# Minibinder substitutions against a Kouleothrix SCP domain

A histidine on a surface loop, two residues along from a phenylalanine, was the landmark of the binding site on this SCP domain-containing protein from Kouleothrix. The starting design, a 78-residue minibinder, met the site with three strands, a helix and a loop.

Target sequence: MAGAQNTAALHHVYVPLAQASTPAPSPEQQVLALINQARRDNGCNVDLVMSDKLTNAAYGHSRDMALNNYFSHTGSDGSTMITRVQAQGYSFSWLAENIAAGYSTPKDAVDGWMNSSGHRANILNCNLRETGIGYYYQGDDQPNVHLDGGSMGGPYGYYWTQDFGTP

Starting binder: MKYKVTDVLEPNPDLTEEEKEELEKKTGIKRFTIIQEIEEKDNGSAQSEIKRIEDENGNEVPKSKLAKLVGFSRKKLK

Modelled complex:
Amino acid sequence: MAGAQNTAALHHVYVPLAQASTPAPSPEQQVLALINQARRDNGCNVDLVMSDKLTNAAYGHSRDMALNNYFSHTGSDGSTMITRVQAQGYSFSWLAENIAAGYSTPKDAVDGWMNSSGHRANILNCNLRETGIGYYYQGDDQPNVHLDGGSMGGPYGYYWTQDFGTP
Amino acid sequence: MKYKVTDVLEPNPDLTEEEKEELEKKTGIKRFTIIQEIEEKDNGSAQSEIKRIEDENGNEVPKSKLAKLVGFSRKKLK
């Protein structure tokens, strides 16, 4: 009676609506999806995977730019993308960084990067494997955002940093 | 509008002299300069692109070597 060995029928886990109730993607998840689609559309069949360490570095930089009223790859403390990701304990063989300000949606930020040759080259670099995305919104962003060289811009409100890496 | 920014990066001041020597041996670079271009768009948004990296002699350092420049930080400008 081999068939009489009843390990209780496996409970049918029916989750018909769980996937339908999935929360809307965060701005960071939307950027990731748009970036990976752009990579696939341009011949790179390697999707970037989100890294918490790169995300922490990217978010910290976006927040630093907003709170300290500047826009630059160089942090208010003199940091670079290198030192920011190293401070998170991220080991790497490749790094790149894109930043943007004043784009209110993930799509606008990604479109802006894709229409800039240097930023586009970072996105399409198929040697990159991981990414971190930092979005920071400051509704009361101040005028006279320091752009370096004595120039001022803004207010921008929306700050975006994308760090790319390969361990 | 486009603006250029030049930042000089030197070995982290917290490194010992031995660590600074190892950094130069490993990288081949005593210090480097990052030249950024910031573009502010007509719609009030902005992007910043790293345009060029130079070693202490003004020779171009390929962006592909950026990941090897661990241990440097910006020198504050007056």

Every structure and every effect on binding described here was computed, not measured. Each round made substitutions in the binder and was compared with the baseline, the best design up to that point.

## Round 1

Ala46Tyr + Ser48Leu was predicted to impair binding. On the binder's third strand, Ala46 had rested against target Phe71 and Tyr156, while Ser48 had touched target Phe71 and Ile99 and made backbone hydrogen bonds to His73 and His119. The variant had no reliable placement and was dropped. A strand lying this close may have had little room for larger side chains.

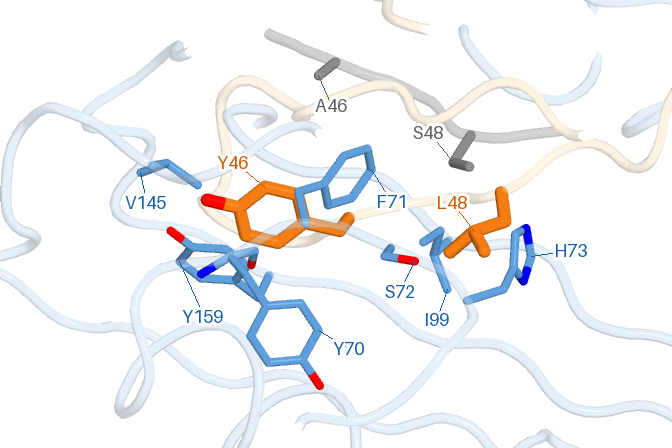
Ala46Tyr + Ser48Leu laid onto the baseline pose near target Phe71, His73 and Ile99, with old side chains gray, new ones orange and target residues blue. In every panel, a dashed line is a polar contact in that particular model; the text counts only contacts that most of the models share.

## Round 2

Asp7Lys + Gly44Ser was less likely to bind, by the model, and was discarded. Asp7, on the first strand, had hydrogen bonded to target Thr74, whereas Gly44 had only grazed target Tyr156. No dependable pose emerged. Lysine cannot accept a hydrogen bond as aspartate does, which was one possible cause.

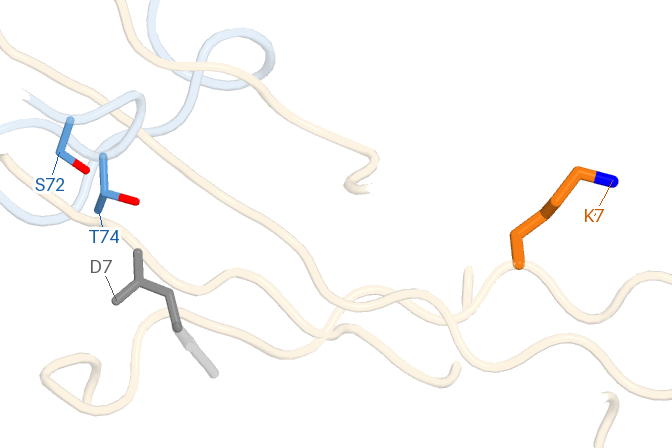
Asp7Lys laid onto the baseline pose beside target Ser72 and Thr74.

## Round 3

Gln47Ile + Val70Gly + Arg74Leu was predicted to improve binding and became the baseline. Gln47, on the third strand, had lain against target Tyr103, Gly112, Trp113 and His119, hydrogen bonding to the Gly112 backbone. Isoleucine gave up that bond and packed against Ala100, Tyr103 and His119. Its branched, nonpolar side chain plausibly suited both the strand and these ring-bearing neighbours.

The binder's loop, meanwhile, loosened its hold. Gly70 only brushed target Gln86, where valine had packed, and Leu74 lost the hydrogen bonds that Arg74 had made to the target backbone at Gly75 and Gly78. Elsewhere, binder Lys4 gained a backbone bond with target Asp148, and Asp7 lost its bond to Thr74. No single substitution could be credited.

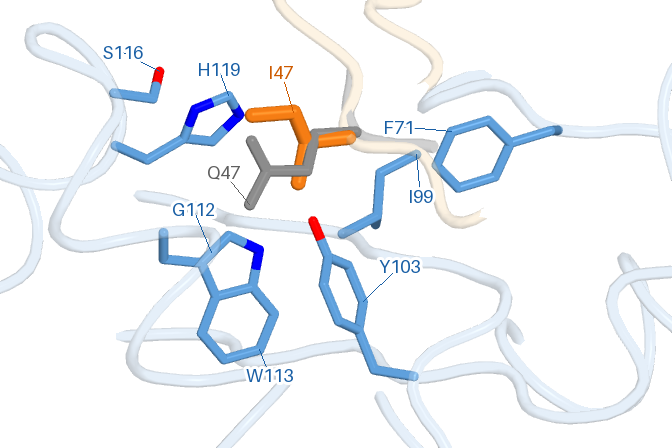
Gln47Ile among target Tyr103, Gly112, Trp113 and His119.

## Round 4

Ile29Leu + Phe32Tyr + Gln36Glu was predicted to be strongly deleterious, so the baseline stood. Gln36, on the second strand, had hydrogen bonded to target Ser72 and the His73 backbone. Binder Ile29 and Phe32 had made no lasting contact with the target, though they may have supported the fold. The variant could not be placed with confidence, leaving the cause open.

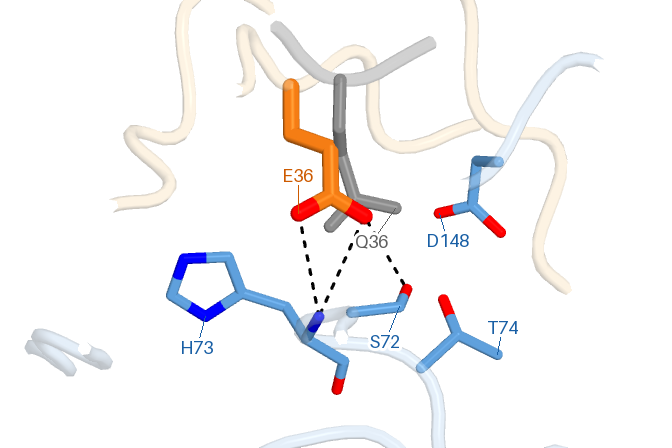
Gln36Glu near target Ser72, His73 and Thr74.

## Round 5

Asp7Phe + Ser45Leu + Ala46Phe was far less likely to bind, by the model, and was set aside. Asp7 had by then been hydrogen bonded to target Ser72, and Ser45 to the backbone of target Gly102. Nonpolar side chains could supply neither bond, and a ring replacing Ala46 probably crowded target Phe71 and Tyr156. No credible pose remained.

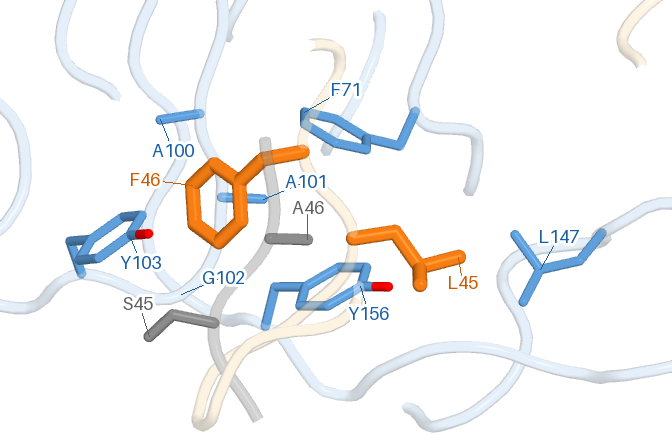
Ala46Phe and Ser45Leu laid onto the baseline pose near target Phe71, Gly102, Tyr103 and Tyr156.

## Round 6

Ala46Pro + Ala67Lys was predicted to be deleterious and was not kept. Compact Pro46 retained the contacts with target Phe71 and Tyr156, and a backbone bond with Ala101, presumably through its carbonyl. On the binder's second helix, Lys67 lay against target Phe92 and Ser93, whereas alanine had touched Ile82. The pose shifted, and binder Tyr3 lost its packing against target Leu147. Either strain from proline or the long, charged lysine could have moved it.

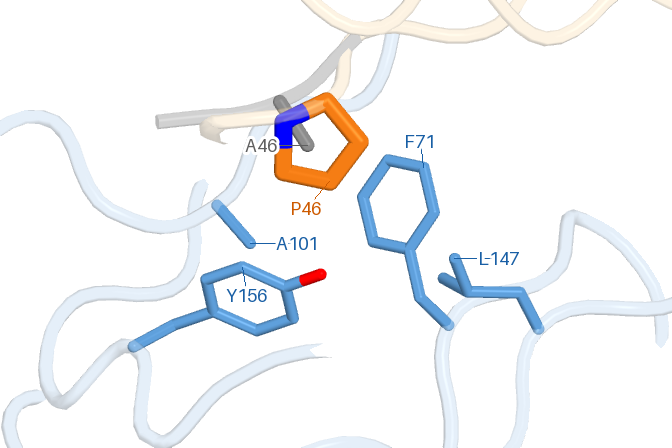
Ala46Pro beside target Phe71, Ala101 and Tyr156.

## Round 7

Glu40Asn + Glu49Ala + Lys76Arg was predicted to impair binding severely and was dropped. Glu40, on the second strand, had hydrogen bonded to target Tyr156, and the loop residue Lys76 to the backbone of target Thr74. Glu49 had made only glancing contacts. The shorter asparagine may have failed to reach Tyr156, but there was no trustworthy pose in which to check.

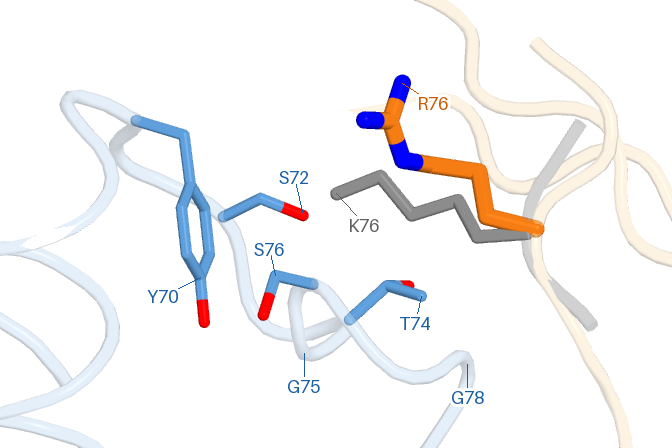
Lys76Arg laid onto the baseline pose near target Ser72, Thr74 and Gly75.

## Round 8

With Ser45Gln + Ile50His, binding was predicted to weaken, and the baseline was retained. Gln45 still lay against target Gly102 and Tyr103 but lost serine's hydrogen bond to the Gly102 backbone, perhaps because it was too long. Further along the third strand, His50 touched target Met81, whereas isoleucine had packed against His73. A new bond from binder Lys41 to target Tyr103 evidently did not compensate.

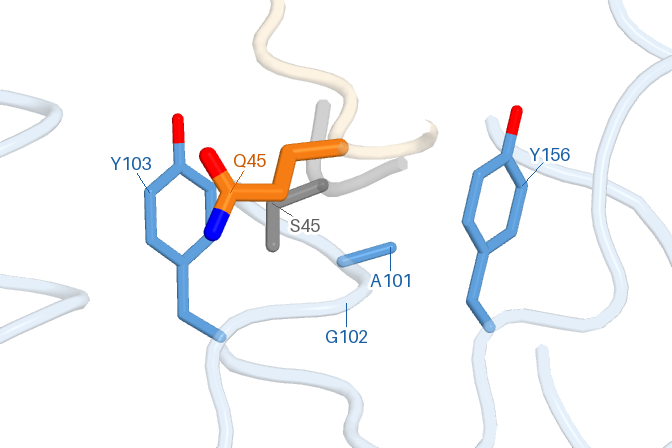
Ser45Gln beside target Gly102 and Tyr103.

## Round 9

Ser45Leu + Ser48Glu + Leu69Ile was predicted to be highly deleterious and was discarded. Leu45 could not reproduce serine's side-chain bond to target Gly102, and Glu48 brought bulk and charge to a position facing the nonpolar target Phe71 and Ile99. Both seemed likelier causes than the loop substitution, since Leu69 had only skimmed target Thr80 and Thr83. The variant found no convincing placement.

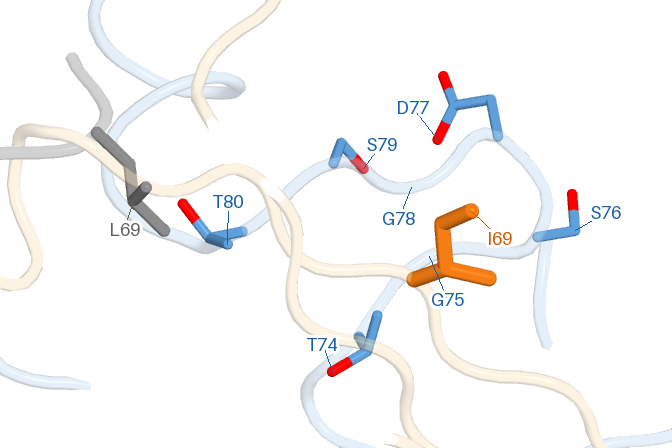
Leu69Ile laid onto the baseline pose near target Thr74, Gly78 and Thr80.

## Round 10

Glu40Ala + Glu49Tyr was much less likely to bind, by the model, and went no further. Alanine could not replace the bond from Glu40 to target Tyr156, and tyrosine added a large ring where Glu49 had lightly touched target His73, Gly118 and His119. With the pose uncertain, the two effects could not be separated.

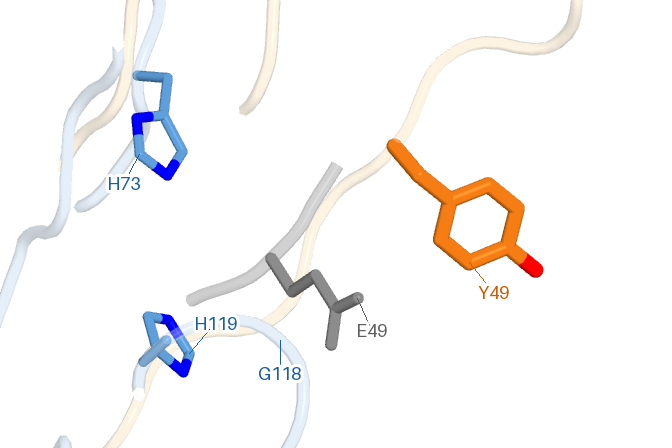
Glu49Tyr laid onto the baseline pose beside target His73, Gly118 and His119.

## Round 11

Leu9Glu + Leu66His + Leu69Phe was predicted to impair binding sharply and was not carried forward. Leu9, on the first strand, had packed against target Thr74 and Gly78, while Leu66 and Leu69 had only brushed the surface around target Thr80, Ile82 and Thr83. No reliable pose was found. Exchanging leucines for charged, polar and bulkier side chains may have disturbed the interface or the binder's own core.

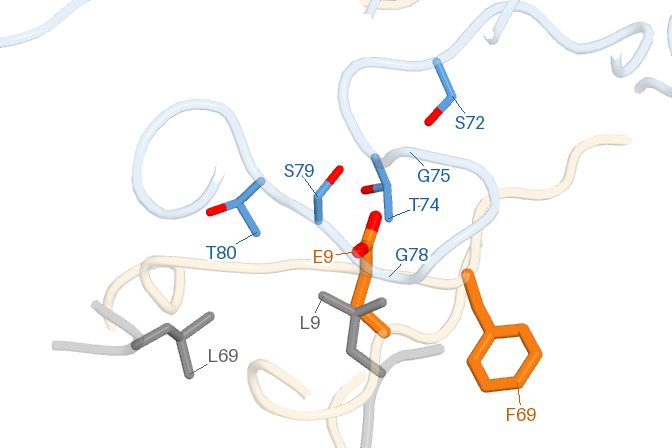
Leu69Phe and Leu9Glu laid onto the baseline pose near target Thr74, Gly78 and Thr80.

## Round 12

For Asp7Tyr + Glu40Asp, the predicted effect was strongly deleterious, and the baseline was unchanged. Tyrosine put a bulky ring where Asp7 had bonded to target Ser72. Asp40 kept glutamate's charge but was a carbon shorter, so reach toward target Tyr156 may have mattered more than charge. The placement was too uncertain to tell.

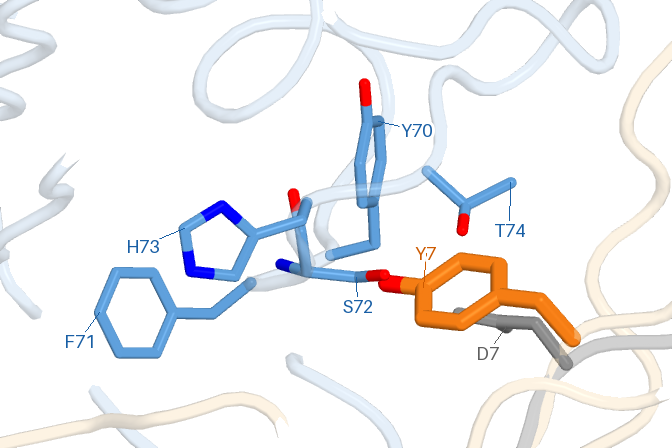
Asp7Tyr laid onto the baseline pose near target Ser72, His73 and Thr74.

## Round 13

Leu9Met + Gln36Glu was predicted to improve binding greatly and became the baseline. Flexible Met9 packed against target Thr74 and Thr80, where leucine had touched Thr74 and Gly78. Glu36 preserved glutamine's hydrogen bonds to target Ser72 and the His73 backbone, and a charged acceptor may have strengthened them. Binder Asp7 regained its bond to target Thr74, although it had also done so in rounds 6 and 8.

These modest changes did not fully explain the size of the gain. Gln36Glu had also been part of round 4, so that loss probably involved Ile29Leu or Phe32Tyr, unless glutamate needed Met9 alongside it.

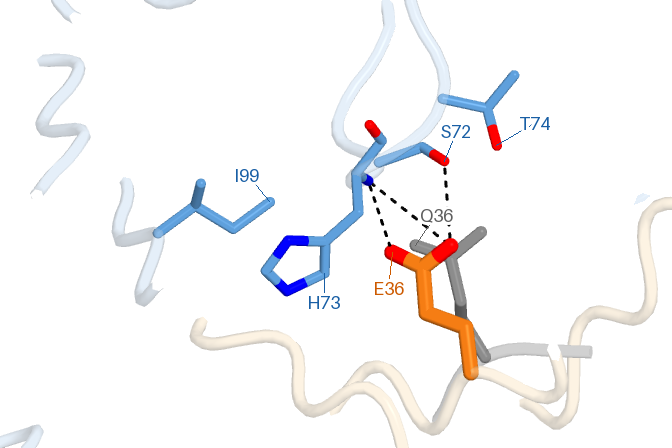
Gln36Glu beside target Ser72, His73 and Thr74.

## Round 14

Ile38Met + Glu49Gln + Ala67Met was far less likely to bind, by the model, and was dropped. Met38, on the second strand, touched target Phe71 and Leu147 as isoleucine had, and Gln49 added target His119 to an existing contact with Gly118. Met67 stayed against target Phe92 but lost the backbone bond that Ala67 had made to Gln86. A larger side chain may have displaced the helix, though the contacts explained little of so large a decline.

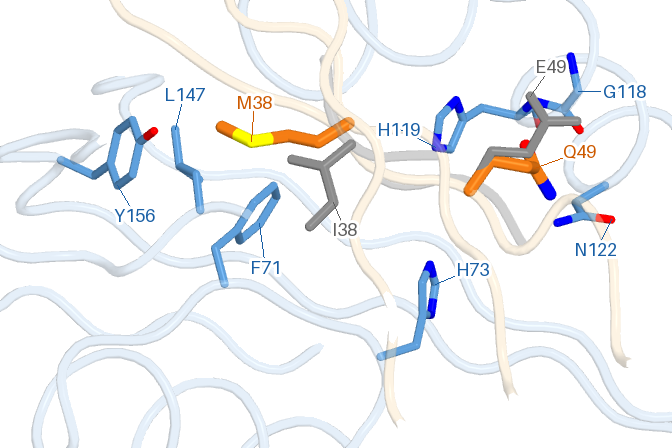
Glu49Gln and Ile38Met near target Phe71, Gly118, His119 and Leu147.

## Round 15

Lys4Met + Ala46Met was predicted to impair binding heavily and was not kept. Lys4 had only grazed target Asp148, whereas Ala46 had sat against target Phe71 and Tyr156, its backbone paired with Ala101. The variant had no dependable pose, suggesting that even a flexible side chain was too large at binder position 46.

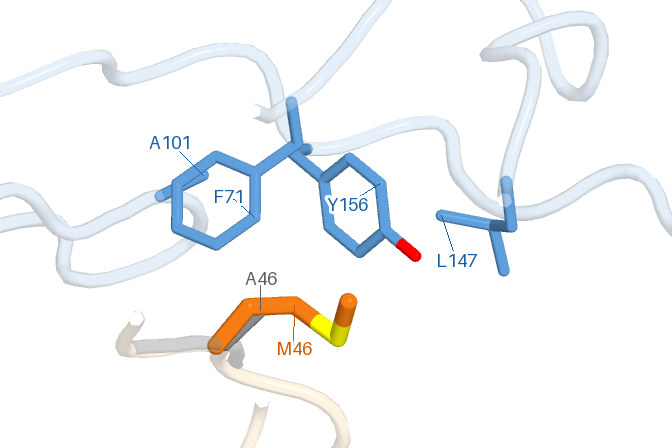
Ala46Met beside target Phe71, Ala101 and Tyr156.

## Round 16

Ala46Leu + Ile50Pro + Gly70Glu was predicted to be severely deleterious, leaving the baseline in place. Leucine again enlarged binder position 46. Proline removed a backbone NH from the strand where Ile50 had packed against target His73 and Met81, and glutamate added charge near target Ile82, Thr83 and Gln86. Any of these could have accounted for the lack of a credible pose.

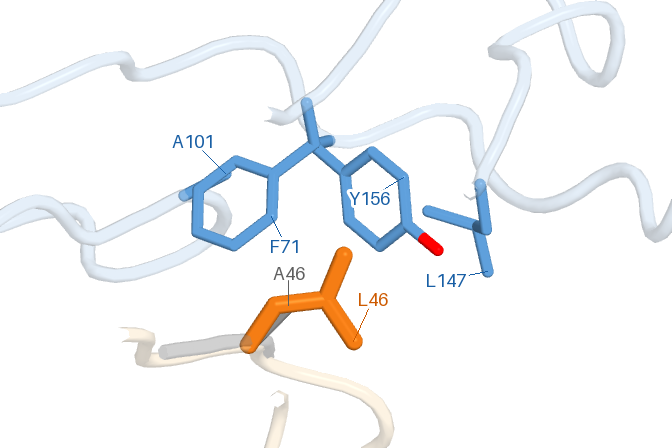
Ala46Leu beside target Phe71, Leu147 and Tyr156.

## Round 17

Tyr3His + Glu49Gln + Lys63Arg was predicted to be neutral and was not adopted. His3, on the first strand, gave up tyrosine's packing against target Leu147 and Asp148 but hydrogen bonded to Ser151. Arg63, on the second helix, stayed against target Trp94 and added a bond to the Ser93 backbone. Gln49 again touched target Gly118 and His119. Its apparent tolerance here pointed to Ile38Met or Ala67Met as the likelier cause of the loss in round 14.

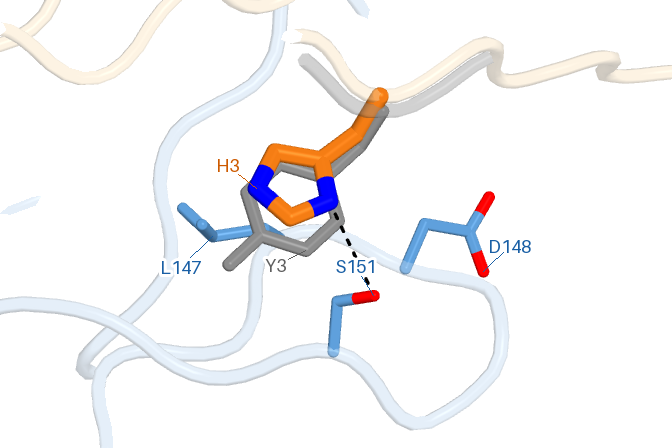
Tyr3His near target Leu147, Asp148 and Ser151.

## The final design

The best design came from round 13 and carried Leu9Met + Gln36Glu + Gln47Ile + Val70Gly + Arg74Leu. Its interface was modelled with confidence, and it was predicted to bind far better than the starting design.

Final binder: MKYKVTDVMEPNPDLTEEEKEELEKKTGIKRFTIIEEIEEKDNGSAISEIKRIEDENGNEVPKSKLAKLGGFSLKKLK

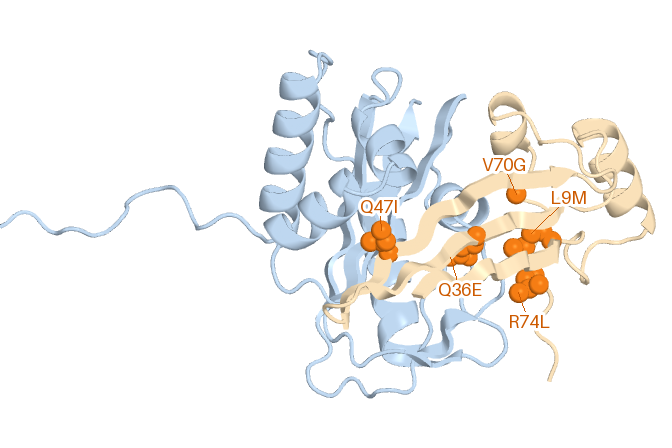
The final complex, with the target pale blue, the binder pale orange and side chains that differ from the start as orange spheres.

## What the target wanted

The predictions favored a third strand lying close to the target, with backbone bonds from binder position 46 to target Ala101 and from position 48 to His73 and His119. They favored serine at binder position 45 for its bond to target Gly102, alanine at 46 and serine at 48 beside Phe71, and isoleucine at 47 and 50 for nonpolar packing.

On the neighbouring strands, the preferred binder had Asp7 and Glu36 bonding to the target's Ser72 to Thr74 segment, and Glu40 reaching Tyr156. Nonpolar Met9 covered target Thr74 and Thr80, and Ile38 met Phe71 and Leu147. On the helix, binder Leu66 and the small Ala67 lay against target Phe92, while conservative substitutions at binder positions 3, 49 and 63 were tolerated together.

The predictions argued against enlarging binder positions 45, 46, 48 or 67, shortening Glu40, replacing Asp7 with lysine or an aromatic residue, and putting proline in the third strand. Because substitutions always came in groups, each preference was an inference, and the best supported was to keep position 46 small.